Side-chain changes in a minibinder against a Halomonas saccharevitans DUF4376 domain-containing protein

Target sequence: MYAKWMEGDQRFAFSPTDNGGVSITKTHHRELLTAESQGKLLRPDESGVPITADRPPPTIEELAEQKRQEIATALADALAAGMPYTMPDGSEDTVQMLAEDRQNLLGLAIEARDLKAAGVTDPVQEFRGLSNTRYPMTPDQVIALTDAALSHYKVLLQQSWDRKDVIDAALAAEDRDKIEAVVW

Starting binder sequence: NYFIRQLERSIRRVEKMIKKVKKELKKVPPGDTKKRRRLERALKALEKLLRFLKAWKELDEEEAKQ

This is the structural model for those sequences.
């Protein structure tokens, strides 16, 4: 097995035939691939032989982008978790808040406002919680639920923006520790 | 975004309904207070719905920027 350092690509090229690199054993090649899969870098020693090295820490710009992605993931996870809600019968359940669930909430809210405008006060609508339980609801109860869902959505988005504003200010101040301290 | 476009369609539909109710209100005779009240309640409900849908659209647009 031959290992050639590709200076322009900053990586090794491995070949079973002579590629102009250094000769290594198949066992050594397997060990290098295992180390690389575990997050190590492969670097040439003085003779061009591949050795493992720790990855360098991210730049402050990379750290800020990693932290921004962490906040975006936390928002997505919070939306996926849904809104805890006490149903009209007193049951504790969850209102689902993913994009499709939000579309269903909007449809239900439109129907509820039409029914209310028509003078309907009976529990003619129903809502399905995360538990798969179906709850009979009046138009007013649906309106209350969908208003709460709107407020929950707004709170989550505001939290994401507040965190990202702190990241951006810390980046501008070149304050690495403050970027690392940002949490959901 | 598919969901934002569906929401825009709903908003346009509600705006159309509001215009229709406003036109009907202009046709109501001054003495027909029952019909006028019914149309005014419908208009108020549609305007609340429109505000709700627009608020939701704004949040969906902000979520898409995340």
């Amino acid at each position: 097995m031959y290992a050639k350092w590709m200076e322009g690509d900053q990586r090794f090229a491995f070949s079973p035939t002579d590629n102009g690199g250094v000769s290594i054993t198949k066992t050594h090649h397997r060990e290098l691939l295992t180390a690389e899969s575990q997050g190590k870098l492969l670097r040439p020693d003085e003779s061009g032989v591949p050795i493992t090295a720790d990855r360098p820490p991210p730049t402050i710009e990379e750290l800020a982008e990693q932290k921004r992605q962490e906040i975006a993931t936390a928002l997505a996870d919070a939306l996926a978790a849904g809104m805890p809600y006490t149903m009209p019968d007193g049951s504790e359940d969850t209102v689902q808040m993913l994009a499709e669930d939000r579309q269903n909430l909007l449809g239900l809210a439109i129907e509820a406002r039409d029914l209310k405008a028509a003078g309907v006060t009976d529990p003619v609508q129903e809502f399905r919680g995360l538990s798969n339980t179906r709850y009979p609801m009046t138009p007013d109860q649906v309106i209350a639920l969908t208003d709460a869902a709107l407020s929950h959505y707004k709170v989550l988005l505001q939290q994401s923006w507040d965190r990202k504003d702190v990241i951006d200010a810390a980046l501008a101040a070149e304050d690495r520790d403050k970027i690392e301290a940002v949490v959901w | 975004n598919y969901f934002i476009r569906q929401l825009e369609r709903s908003i346009r539909r509600v705006e159309k309904m509001i215009k229709k109710v406003k036109k009907e209100l202009k046709k109501v005779p001054p003495g027909d207070t029952k019909k006028r009240r019914r149309l005014e309640r419908a208009l108020k409900a549609l305007e609340k719905l429109l505000r709700f849908l627009k608020a939701w659209k704004e949040l969906d647009e902000e979520e898409a920027k995340q």

The site on the DUF4376 protein was mostly helical. The binder's second helix laid L49, F52, L53, A55, W56 and L59 along a largely nonpolar surface that included target L106, I110, L150 and Y153. Binder D60 and E63 formed salt bridges with target R102, and the first helix contributed F3 and L7.

All structures and binding effects described here were computed, not measured. Each trial altered the best design so far, called the template. Residues cited with numbers up to 66 are the binder's, and higher numbers are the target's.

In trial 1, D60T gave a poorer predicted binder. D60 had paired with target R102 and hydrogen-bonded to Y153, whereas the neutral threonine only grazed Y153. Binder W56 also lost contact with L105 and L106, so both polar and packing losses may have contributed.

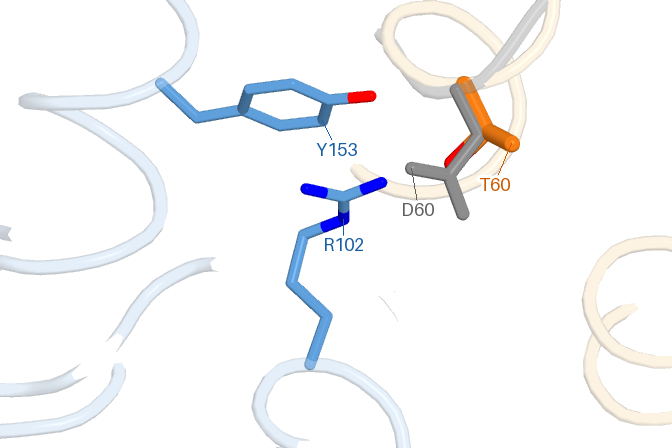
D60T beside target R102 and Y153, with the old side chain gray, the new one orange and target residues blue. Dashes in these pictures mark polar contacts in a single prediction; the text counts only contacts that most of the models share.

Trial 2, D60E+E63D, left predicted affinity about the same, and the template was kept. Both acids retained their salt bridges to target R102, and both now hydrogen-bonded to Y153, although the shorter D63 no longer reached L79. Preserving the charges apparently allowed this exchange of lengths.

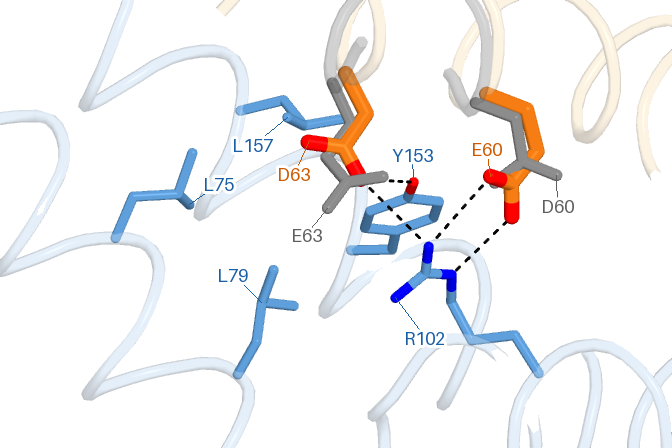
D60E+E63D with target L79, R102, Y153 and L157.

Predicted affinity was far lower with L7I+W56F in trial 3. Binder L7 had rested on target L106, and W56 had lain among R102, L105, L106, A149, L150 and Y153. The variant could not be placed reliably on the target, so neither its new contacts nor the change responsible could be identified.

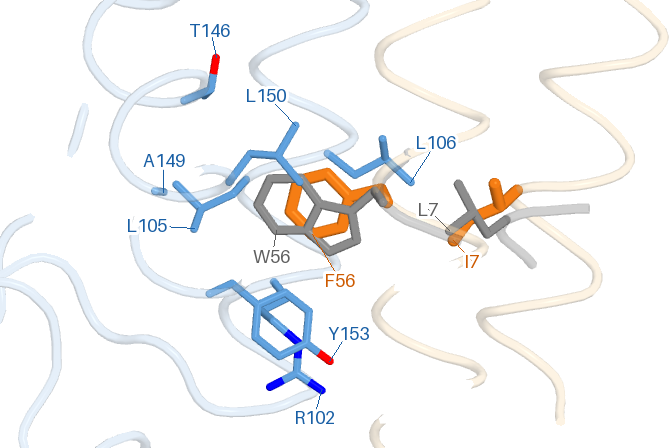
L7I+W56F with target R102, L105, L106, L150 and Y153.

Trial 4, L49Q+L59F, produced a much poorer predicted binder. L49 had contacted target I110 and R113, while L59 sat against L150, Y153, K154 and L157. No dependable binding arrangement emerged. A polar amide beside I110 or a rigid ring at position 59 could each have disturbed the fit.

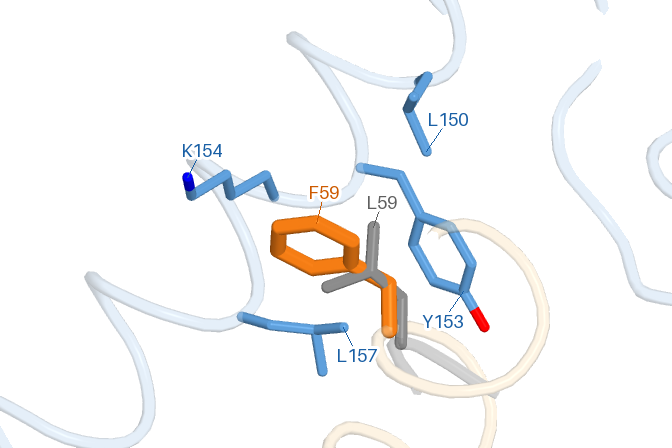
L59F, laid onto the template's pose, with target L150, Y153, K154 and L157.

In trial 5, L59M+E62D lowered predicted affinity greatly. Methionine kept the leucine's target neighbours, but the shorter D62 only brushed W161, against which E62 had packed. Binder A55 also lost L150, and W56 lost A149 and Y153, suggesting that the pair loosened the adjacent hydrophobic packing.

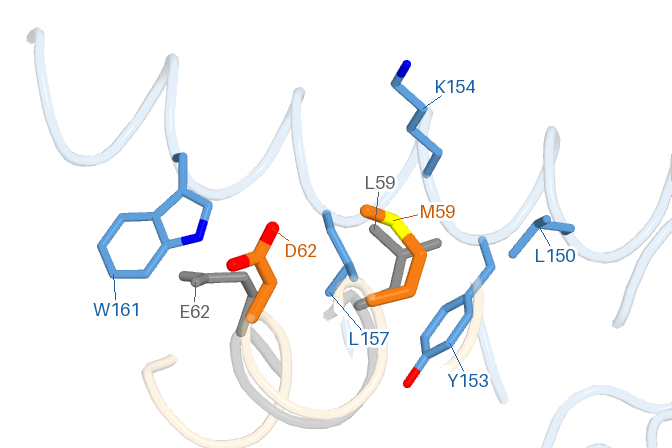
L59M+E62D with target L150, Y153, K154, L157 and W161.

L7Q+E62Q, in trial 6, made a comparable predicted binder and was not retained. Q7 lay against target L106 as leucine had, and position 62 shifted from W161 to L157. The methylene groups of glutamine may have supplied enough nonpolar surface at both places.

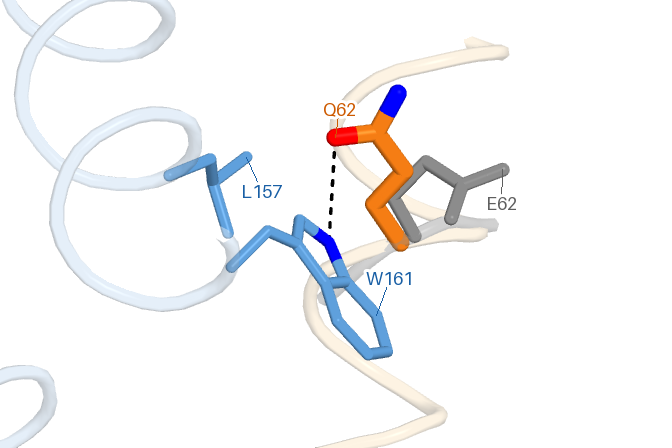
E62Q with target L157 and W161.

Trial 7, V14T+E62R, gave a better predicted binder, which became the template. Position 14 had no consistent target contact before or after. R62 lay against target W161, as glutamate had, and its positive charge may have suited the aromatic ring better. Elsewhere, binder R13 gained a salt bridge to D114, A42 met A117 and F3 met L106, while some packing was lost, including A55 against L150. Neither change could be credited alone.

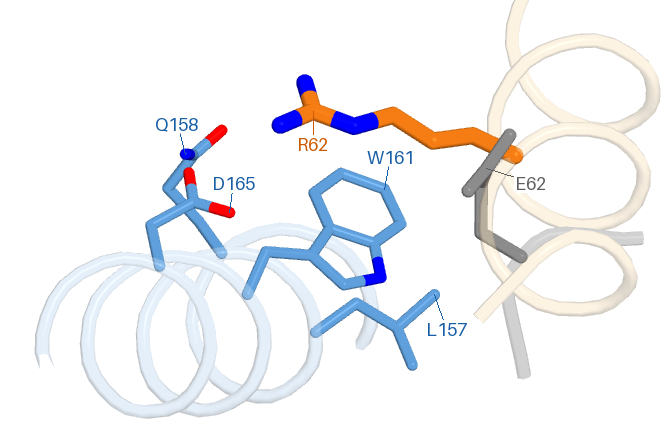
E62R with target L157, Q158, W161 and D165.

With L59F+Q66F in trial 8, predicted affinity was far lower. In the template, L59 touched target Y153, K154 and W161, and Q66 also touched W161. The variant's placement was too uncertain to assign contacts. L59F had now appeared in two such variants, suggesting a poor fit for the ring, although it was accompanied by another change each time.

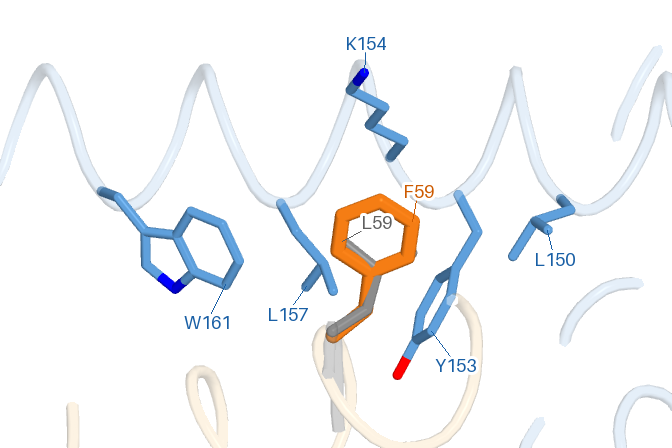
L59F with target Y153, K154, L157 and W161.

In trial 9, W56L alone made a much poorer predicted binder. Leucine kept the tryptophan's contacts with target L150 and Y153 but did not reach R102, and binder L53 parted from I110. This template seemed to depend on the broad indole ring spanning that part of the site.

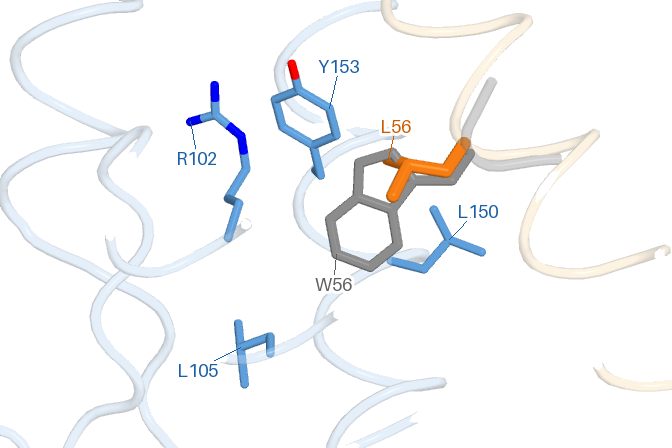
W56L with target R102, L105, L150 and Y153.

Predicted affinity was higher with F52W in trial 10, and the change was carried forward. Like phenylalanine, W52 contacted target A109, T146 and L150, but it exchanged R113 for L106 and hydrogen-bonded to the backbone of T146. The indole NH offers a donor that phenylalanine lacks, a plausible source of the gain. Binder A55 and W56 regained L150 and A149, respectively, although L53 lost I110 and K48 came near the similarly charged target K116.

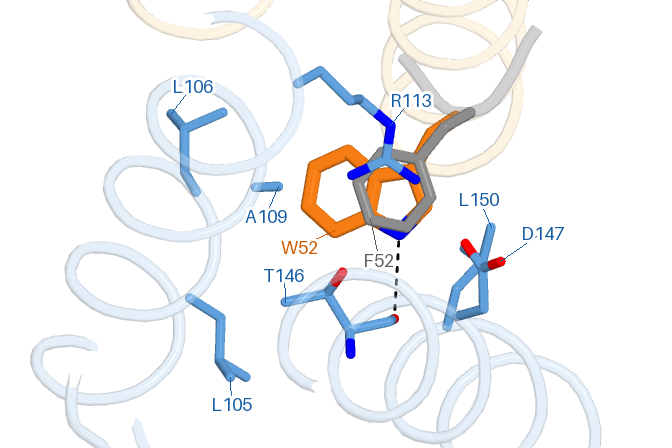
F52W with target L106, A109, R113, T146 and L150.

Trial 11, L7I+L59A, yielded a far poorer predicted binder. I7 scarcely reached target L106, and A59 kept Y153 while losing K154 and W161. New hydrogen bonds from binder W52 to D147 and R62 to Q158 evidently did not compensate. Both changes thinned the packing, so either could have been responsible.

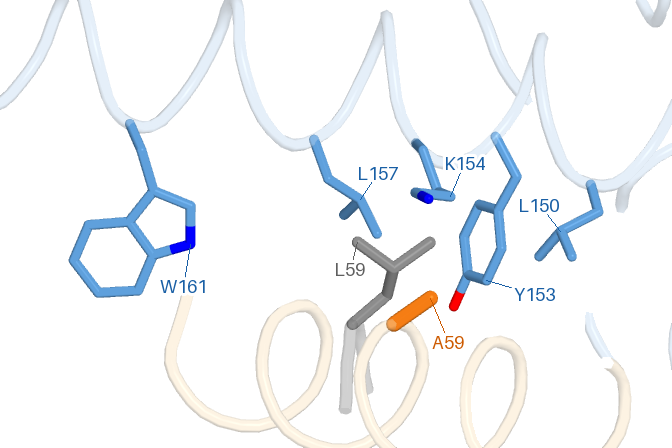
L59A with target Y153, K154, L157 and W161.

In trial 12, L46Y+K48D raised predicted affinity, and both changes entered the template. L46 had made only marginal contact with target D114, whereas the longer tyrosine hydrogen-bonded to it and lay against both D114 and A117. D48 hardly touched the target, but the change removed a positive charge near K116, which binder A45 now contacted. The gain could have come from the added contacts, reduced repulsion or both.

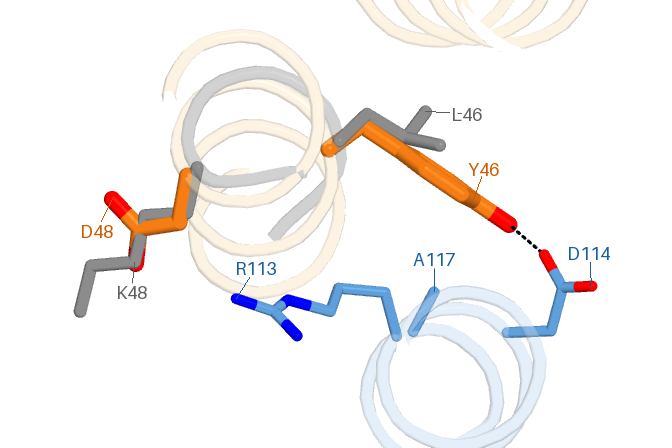
L46Y+K48D with target R113, D114 and A117.

R13K+L59A left predicted affinity essentially unchanged in trial 13, and the template stood. K13 lost the salt bridge to target D114, and A59 only skimmed Y153, K154, L157 and W161. New contacts from binder R41 to G119 and the K116 backbone may have offset these losses. The tolerance of alanine cast suspicion on L7I in trial 11, though the templates differed.

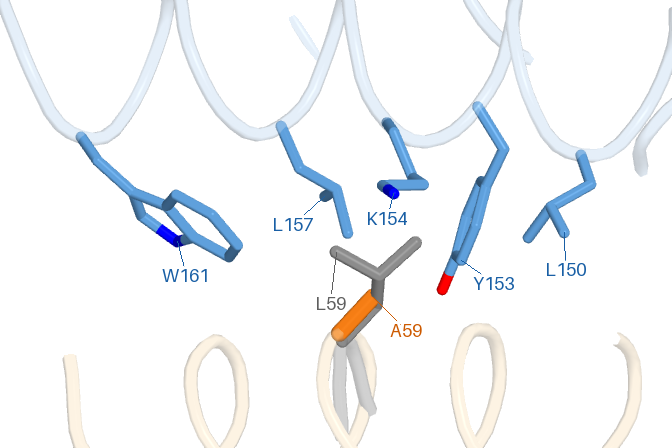
L59A with target L150, Y153, K154 and W161.

Trial 14, W56F+D60T, gave a similar predicted binder and was not adopted. F56 held target R102, L150 and Y153 but lost A149, while T60 gave up the hydrogen bond to Y153. In this template D60 had no salt bridge with R102 to lose, which may explain the contrast with trial 1.

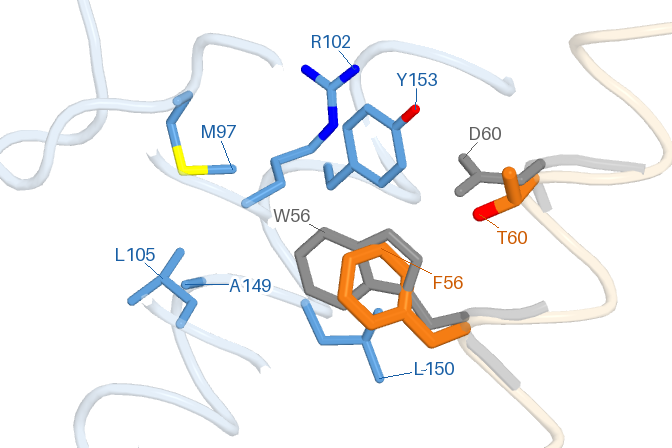
W56F+D60T with target R102, A149, L150 and Y153.

In trial 15, E47Q+W56L had little effect on predicted affinity, leaving the template in place. Neither residue at position 47 engaged the target consistently, and L56 retained only L150 and Y153, as in trial 9. Those contacts did not explain the different outcome. Possibly the changes acquired since then had reduced the dependence on W56.

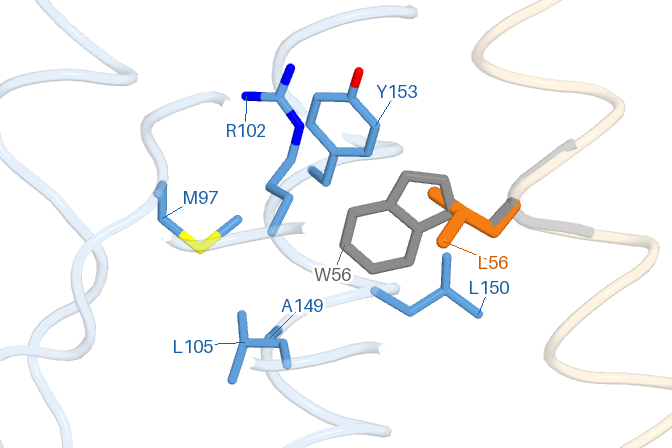
W56L with target R102, A149, L150 and Y153.

With R13Y+D48A in trial 16, predicted affinity stayed about level, and neither change was kept. Tyrosine replaced the salt bridge to target D114 with a hydrogen bond and packing, while A48, like D48, only grazed R113. This suggested that position 48 did not need a negative charge.

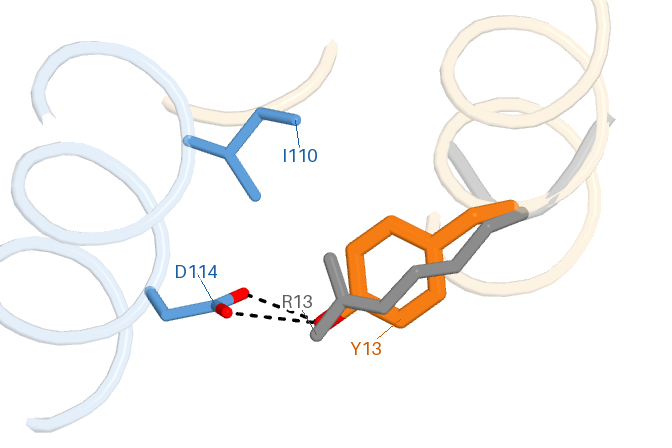
R13Y with target I110 and D114.

Trial 17, L53F+L59M, resulted in a poorer predicted binder. F53 pressed against target L106 and I110, where leucine had only brushed L106, and M59 added L150 to the existing contacts at its position. However, binder L7 lost L106, A45 lost K116 and W52 lost D147. The new side chains may have made local contacts at the expense of the wider fit.

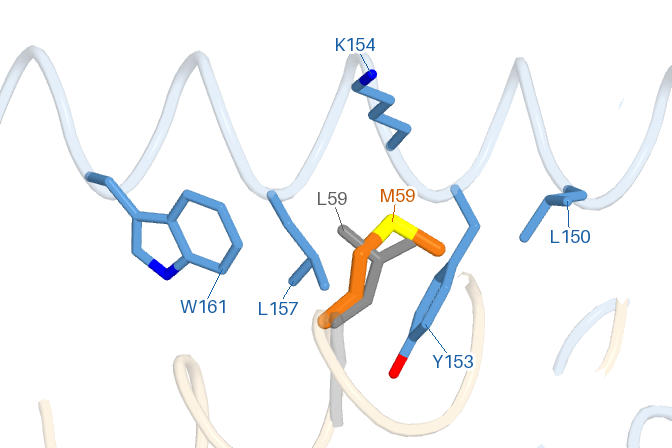
L59M with target L150, Y153, K154 and W161.

The best design was the template from trial 12, carrying V14T+L46Y+K48D+F52W+E62R. It was a far better predicted binder than the starting design, and its interface was modelled with confidence.

Final binder sequence: NYFIRQLERSIRRTEKMIKKVKKELKKVPPGDTKKRRRLERALKAYEDLLRWLKAWKELDEREAKQ

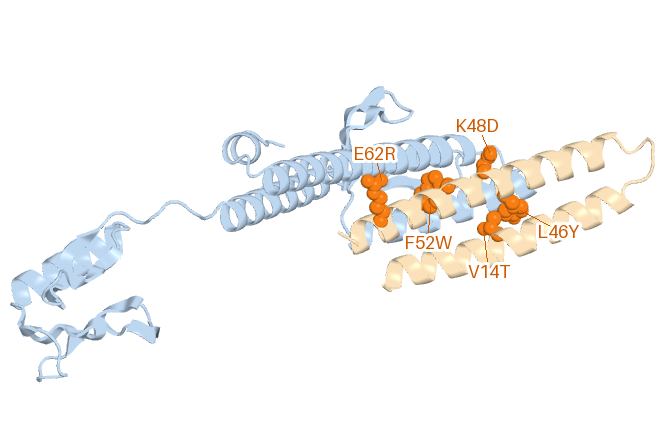
The final complex, with the target pale blue, the binder pale orange and the side chains that differ from the start as orange spheres.

Overall, the predictions favored a hydrophobic helical face with polar contacts along it. Binder L49 covered target A109, I110 and R113, while tryptophan at 52, the only improvement isolated as a single change, combined packing with a hydrogen bond to the T146 backbone. W56 spanned R102, L150 and Y153, and smaller hydrophobic residues there were tolerated only in the last template. At one end, the favored design offered target D114 hydrogen-bond donors from positions 13 and 46 and had no positive charge at 48, near K116. At the other, it set L59 and R62 against W161 and kept acids at 60 and 63, with D60 apparently mattering most when paired with R102.

The predictions disfavored variants containing isoleucine at 7 or phenylalanine or methionine at 59, as well as those with L49Q, L53F, E62D or Q66F. Each was tested only alongside a second change, so these are tentative choices to avoid, with leucine the best-supported side chain at binder positions 7, 49, 53 and 59.